The target was an HPt domain-containing protein from Planctomycetales: MSELTVMRGYVYSSLGTDLDLGELVELFVSEIPARVAKLEEAWDSRDWDSLGRAAHQLKGAAGSYGFEELTPSLRKLDHSVRMEKPEEEIDEALAEARELCSRVRASGPE

The starting binder was a nanobody, numbered sequentially along its chain: QVQLVESGGGLVQAGDSLTLSCAASGRTENIPIMGWFRQHPGKEREFVASINFILDTTYYADSVKGRFTISRDDVKNMVYLQMNSLKPEDTAVYYCAALARESDFEEFDFTLYWGQGTQVTVSS

Backbone model:
């Protein structure tokens, strides 16, 4: 999200308030830090194949768990790696995705 | 529309094993997640296990970890729940569920489909 100076809120799943799906969404959310760590490890080693696969998988996972708000940033990261964009552009996309993922929560406002 | 049919339920003794099956039919090309839920008498349905076909990952409720395994048959469009070391507390109606995207073009238009459920009864 390019409007970081305007507002920073939590990111919620469109599925998170469902009586049946809440625990499933919670389990996915609990694993997000590990998935972001995989992106960072691949970036640190300049392993573009691993970074691209991990970004693509996280994008698909975010969509399947109802996290629409994550999809544009993860798509940008996935695309930047696949199109072999400059490292600065990939790093910027990774930073955006990491920041957004850090604000993910399983259910609506407490 | 997606139709789900469970099978494999029954009456077993504590410590026994049982395998539940779920067959999906209809519009099955856009189902990223399938799973199992269960409902104890007088309680709300609770999550048991799920498999994400995009990530090829599985999740389990704490109460079944190490005893239950969810798996799939890529050829038959089937999802299974292998239940080992069954306890009386596992007695419930087990439901297969599928979270399906309704359109290839609507990335976030999901519908949750349910089977009719299959009874599992574990006696002491």

The target's site was mostly helical. It offered a hydrophobic patch around Leu21, Leu24 and Tyr65, a stretch of small residues from Gly60 to Ser64, and charges including Asp20, Glu31, Lys59 and Arg75. All structures and changes in binding here were computed, and none was confirmed by measurement.

Each variant was made from the best design so far and compared with it. Replacements, always in the binder, carried forward only where I say so.

## Variant 1

We begin with serine 50 to lysine, isoleucine 54 to alanine and phenylalanine 108 to tyrosine. The bottom line was much poorer predicted binding. The original side chains had touched the target's Leu24, Gly60 and the area around Glu68, respectively. No reliable pose emerged, though a charge beside hydrophobic Leu24 may have been costly.

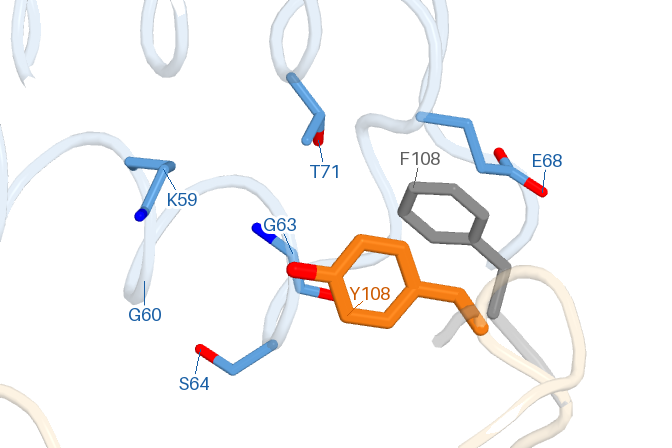
Phenylalanine 108 to tyrosine, laid onto the earlier pose near Gly63, Glu68 and Thr71, with the old side chain gray, the new orange and target residues blue. The close-ups each come from a single predicted structure, whose polar contacts are dashed; the discussion ignores those that don't recur across predictions.

## Variant 2

With asparagine 52 to leucine, phenylalanine 108 to glycine and phenylalanine 110 to leucine, modelled binding was greatly diminished. Asn52 in CDR2 had hydrogen-bonded to the target's Ser64, and both CDR3 rings had rested on its Gly63. The new complex was too uncertain to assign blame.

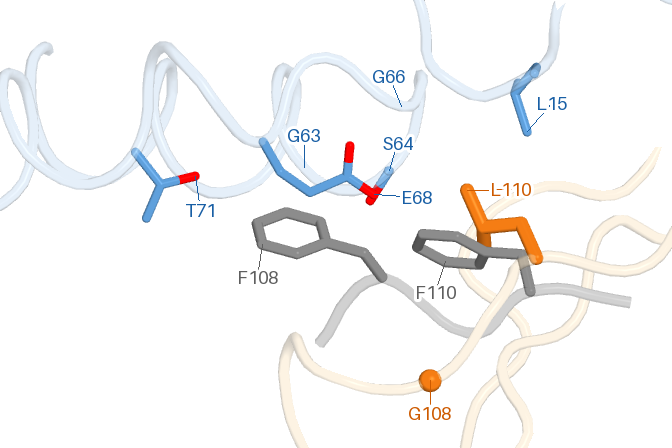
Phenylalanine 110 to leucine and phenylalanine 108 to glycine, near the target's Leu15, Gly63 and Glu68.

## Variant 3

Asparagine 52 to leucine was then evaluated alone, and the prediction was strongly unfavorable. Leucine could not make the hydrogen bond to the target's Ser64, which may have mattered in this particular background. Without a dependable pose, that remained an inference.

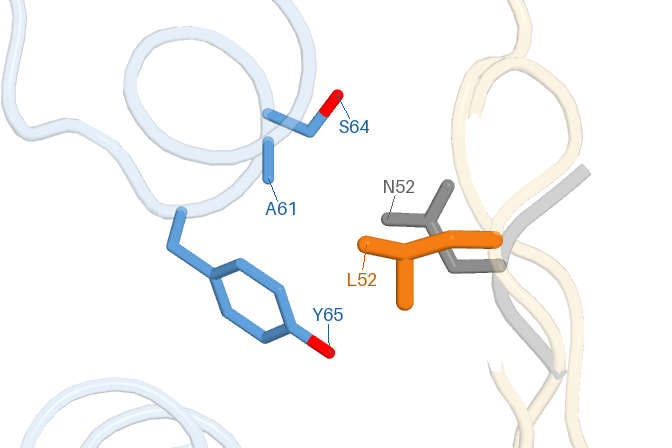
Asparagine 52 to leucine, beside the target's Ala61, Ser64 and Tyr65.

## Variant 4

Per the model, threonine 57 to aspartate probably left recognition intact. This CDR2 position went from grazing the target's Arg35 to forming a salt bridge with it. However, the binder's Glu107 lost its bridge to the target's Arg75, and other packing shifted, so gains and losses may have cancelled.

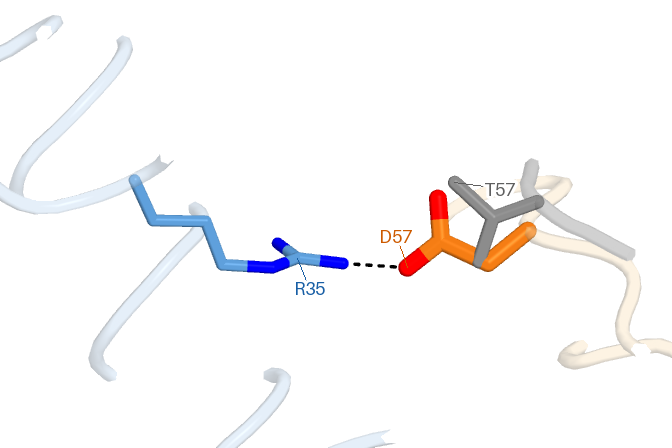
Threonine 57 to aspartate, beside the target's Arg35.

## Variant 5

For serine 50 to asparagine, leucine 55 to lysine and tyrosine 59 to phenylalanine, the computed result was far poorer binding, with no trustworthy pose. Phenylalanine lacked the hydroxyl suited to bonding with the target's Glu31, and lysine put a positive charge where leucine had touched its Arg35. Either could have contributed.

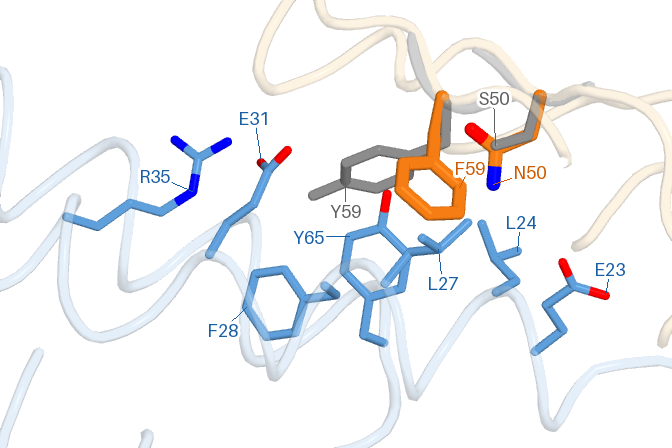
Tyrosine 59 to phenylalanine and serine 50 to asparagine, laid onto the earlier pose near the target's Leu24, Phe28 and Glu31.

## Variant 6

With leucine 99 to isoleucine, phenylalanine 108 to glycine and phenylalanine 110 to leucine, predicted binding was enhanced. Ile99 settled against the target's Leu15 and Leu21, which leucine had only brushed. Leu110 also met Leu15, giving up the ring's contacts with the target's Gly63 and Ser64, while Gly108 made almost no contact.

CDR3 seemed to profit from nonpolar packing on those leucines, although no replacement was isolated. All three carried forward.

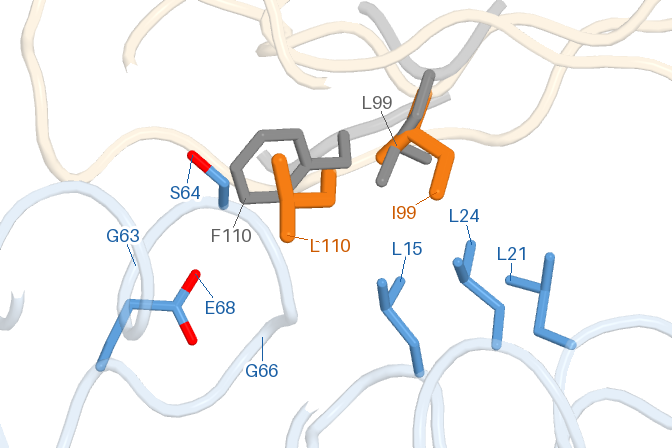
Phenylalanine 110 to leucine and leucine 99 to isoleucine, near the target's Leu15 and Leu21.

## Variant 7

Isoleucine 33 to valine, isoleucine 99 to leucine and glutamate 106 to methionine drew a strongly unfavorable prediction. Leu99 kept its partners, but the shorter Val33 lost the target's Ser64, and neutral methionine gave up a salt bridge to its Lys59. The binder's Tyr59 also came away from the target's Leu24, Phe28 and Tyr65.

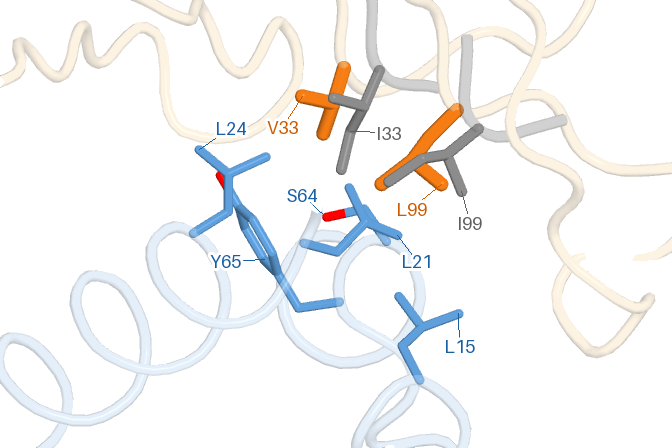
Isoleucine 99 to leucine and isoleucine 33 to valine, near the target's Leu15, Leu21 and Tyr65.

## Variant 8

According to the model, isoleucine 33 to histidine probably impaired recognition. This CDR1 position still lay against the target's Ser64 and Tyr65, and gained a hydrogen bond to the Ser64 backbone. Yet the binder's Tyr59 lost touch with Tyr65, suggesting that the polar ring disturbed neighboring packing.

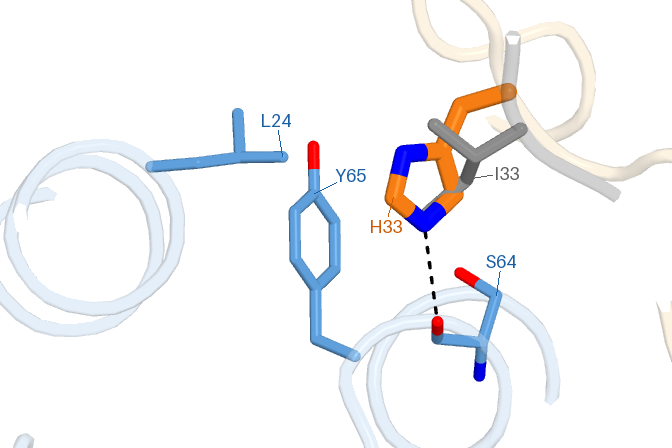
Isoleucine 33 to histidine, beside the target's Ser64 and Tyr65.

## Variant 9

The upshot of proline 32 to threonine, serine 50 to phenylalanine and leucine 110 to phenylalanine was poorer predicted binding. Thr32 hydrogen-bonded to the target's Ser64, Phe50 pressed on its Leu24, and Phe110 returned to its Gly63 and Ser64. Perhaps the losses outweighed these gains: binder positions 99 and 110 left the target's Leu15, and Tyr59 left its Phe28 and Tyr65.

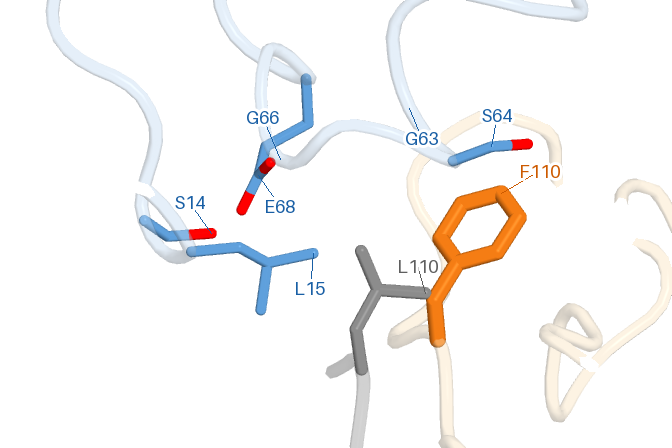
Leucine 110 to phenylalanine, near the target's Leu15, Gly63 and Ser64.

## Variant 10

After asparagine 52 to glycine, isoleucine 54 to valine and leucine 112 to glycine, expected binding fell sharply. The first two positions had only skimmed the target, while Leu112 had rested on its Leu21. Two new glycines might have loosened the loops, but no credible pose was available to show it.

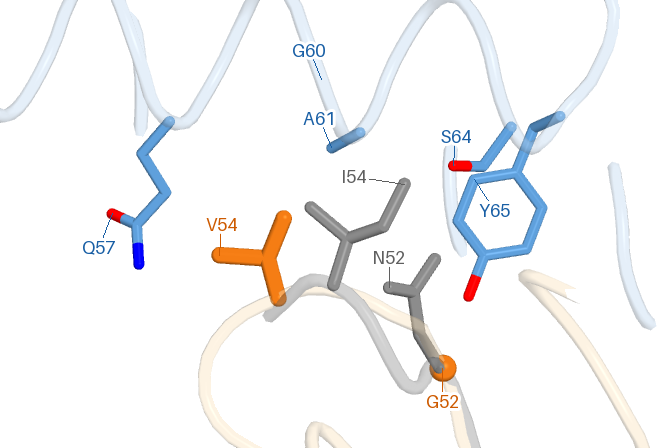
Isoleucine 54 to valine and asparagine 52 to glycine, laid onto the earlier pose near the target's Gly60, Ser64 and Tyr65.

## Variant 11

For isoleucine 33 to alanine, leucine 110 to phenylalanine and leucine 112 to alanine, the computed call was very unfavorable. The pose was unreliable. The alanines removed nonpolar bulk that had met the target's Tyr65 and Leu21, and the ring replaced a partner of its Leu15, so several causes were plausible.

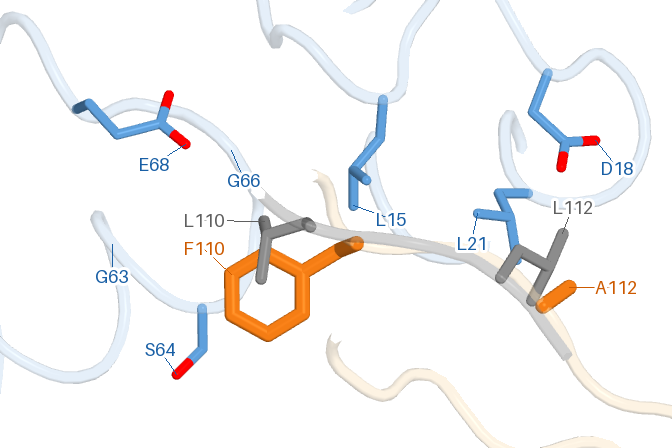
Leucine 110 to phenylalanine and leucine 112 to alanine, near the target's Leu15, Leu21 and Gly63.

## Variant 12

In the model, proline 32 to serine, isoleucine 33 to tyrosine and asparagine 52 to tyrosine probably impaired recognition severely. All three positions had bordered the target's Ser64. Two large rings may have crowded that spot, though the complex could not be placed with confidence.

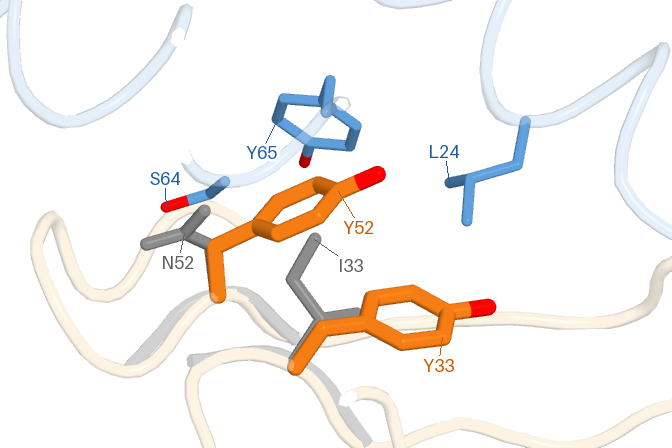
Asparagine 52 to tyrosine and isoleucine 33 to tyrosine, laid onto the earlier pose near the target's Ser64 and Tyr65.

## Variant 13

Isoleucine 99 to alanine came out with far poorer predicted binding. Isoleucine had reached the target's Leu15 and Leu21, and a methyl group was probably too short to do so. No convincing pose resulted, but this single replacement argued for hydrophobic bulk at position 99.

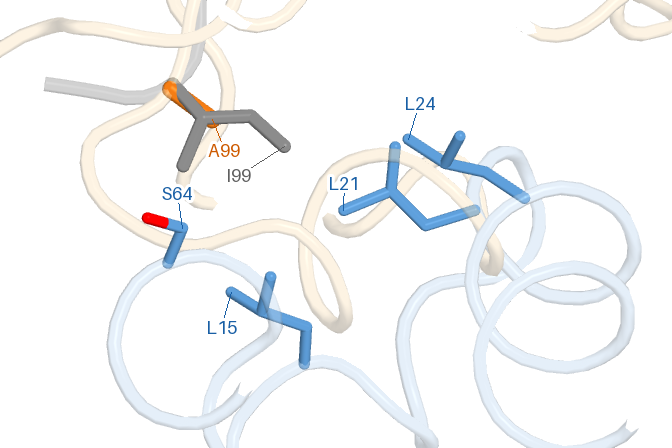
Isoleucine 99 to alanine, laid onto the earlier pose near the target's Leu15 and Leu21.

## Variant 14

With serine 50 to threonine, modelled binding was diminished. Threonine sat against the target's Leu24, which serine had hardly reached, but the binder's Tyr59 lost the target's Leu24, Phe28 and Tyr65. Apparently even an extra methyl group could displace a more valuable neighbor, and every larger residue tried here had appeared in a variant predicted to bind worse.

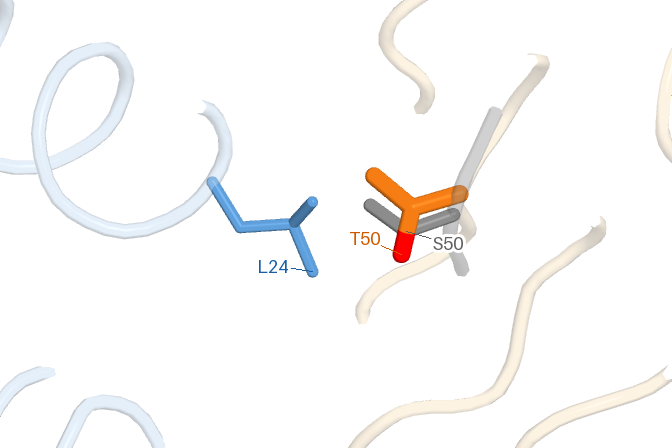
Serine 50 to threonine, beside the target's Leu24.

## Variant 15

Arginine 101 to leucine was judged neutral for predicted binding. Arginine had hydrogen-bonded to the backbone of the target's Gly63, whereas leucine found no lasting contact. That CDR3 bond therefore seemed dispensable.

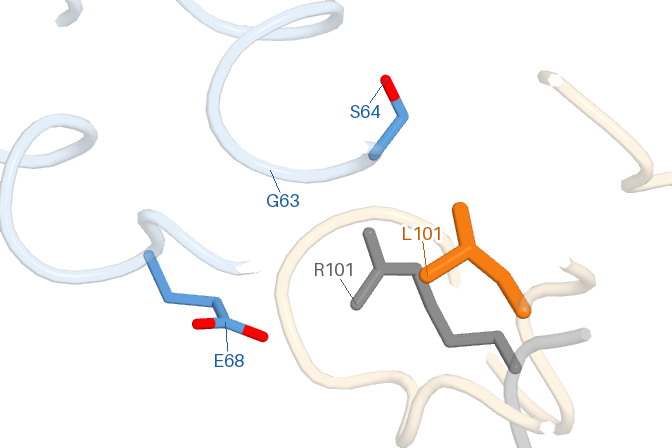
Arginine 101 to leucine, near the target's Gly63 and Glu68.

## Variant 16

By the model's account, proline 32 to tyrosine, leucine 55 to phenylalanine and glutamate 107 to leucine probably harmed recognition greatly. Tyr32 stayed on the target's Ser64, and Phe55 added its Gly60 to the existing contacts. Leu107 lost the salt bridge to the target's Arg75. That loss was a suspect, but the bridge had also vanished in the neutral variant 4.

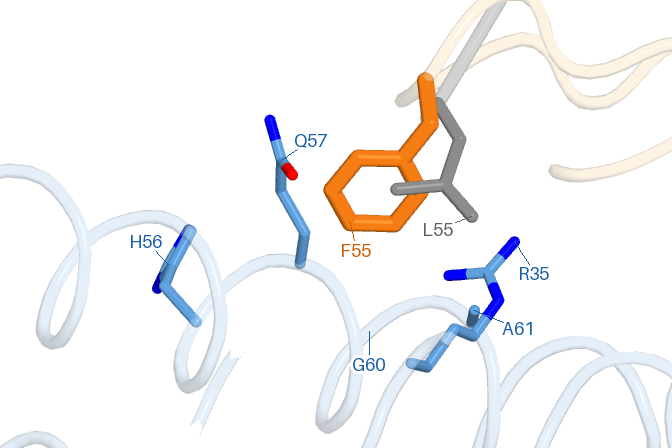
Leucine 55 to phenylalanine, near the target's Gln57, Gly60 and Ala61.

## Variant 17

The bottom line on proline 32 to leucine, phenylalanine 53 to leucine and leucine 112 to valine was improved predicted binding. Leu32 stayed on the target's Ser64, position 53 still had no consistent contact, and Val112 loosened its hold on the target's Leu21. These local contacts did not explain the gain.

Elsewhere, the binder's Glu106 acquired a salt bridge to the target's Arg75, which may have helped, while Leu55 left the target's Gln57. All three replacements carried forward.

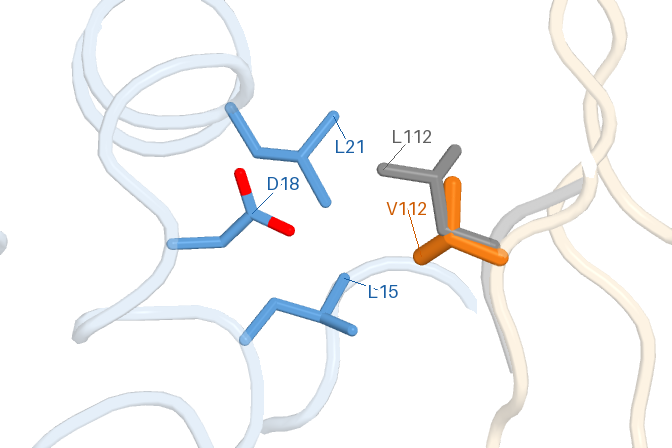
Leucine 112 to valine, near the target's Leu15 and Leu21.

## Variant 18

With asparagine 52 to leucine in this new background, computed binding was enhanced, and the replacement was kept. Leucine traded the hydrogen bond to the target's Ser64 for nonpolar contact with its Ala61. The binder's Ile54 gained the target's Gly60, and Leu55 shifted from Ala61 to Gln57.

The same replacement had fared very badly in variant 3. The intervening changes presumably let CDR2 accommodate it, although the contacts did not reveal how.

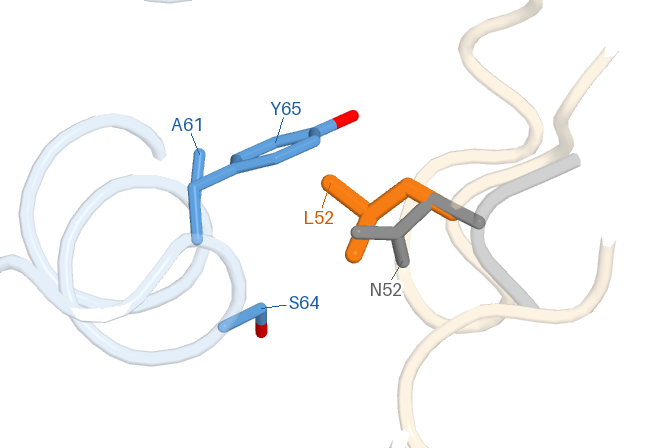
Asparagine 52 to leucine, near the target's Ala61, Ser64 and Tyr65.

## The design and its lessons

Variant 18 was the best overall, with a confidently modelled interface and far better predicted binding than the start. It combined the replacements of variants 6, 17 and 18.

Its sequence was: QVQLVESGGGLVQAGDSLTLSCAASGRTENILIMGWFRQHPGKEREFVASILLILDTTYYADSVKGRFTISRDDVKNMVYLQMNSLKPEDTAVYYCAAIARESDFEEGDLTVYWGQGTQVTVSS

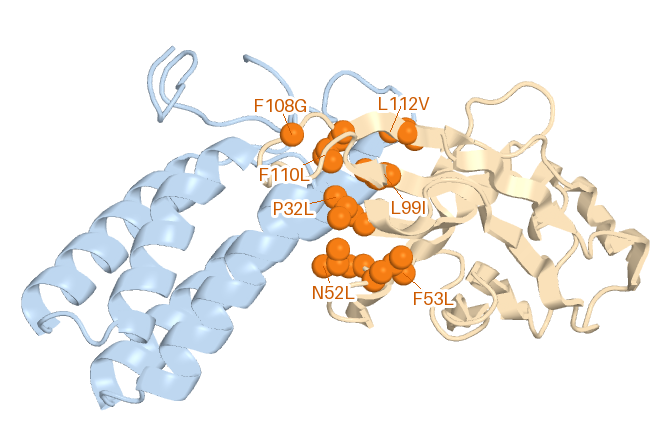
The whole final complex, with the target pale blue, the binder pale orange and side chains that differ from the start as orange spheres.

So what did this target want? The predictions favored aliphatic side chains at binder positions 99 and 110 against its Leu15, and at 32 and 33 against its Ser64. They favored keeping the binder's Tyr59 on the target's hydrophobic patch and bonded to Glu31, with a small serine at position 50 beside it. Leucine at 52 was favored only in the later background.

The preferred design also paired the binder's Glu106 and Glu107 with the target's Arg75, and Glu106 with its Lys59. The framework contributed too, though it was never varied: Phe37, Arg45 and Trp114 met the target's Asp20, and Phe47 covered its Leu24 and Leu27.

The predictions argued against shrinking position 99, enlarging position 50 or putting histidine at 33. Above all, they disfavored new contacts that came at the expense of the binder's Tyr59 packing.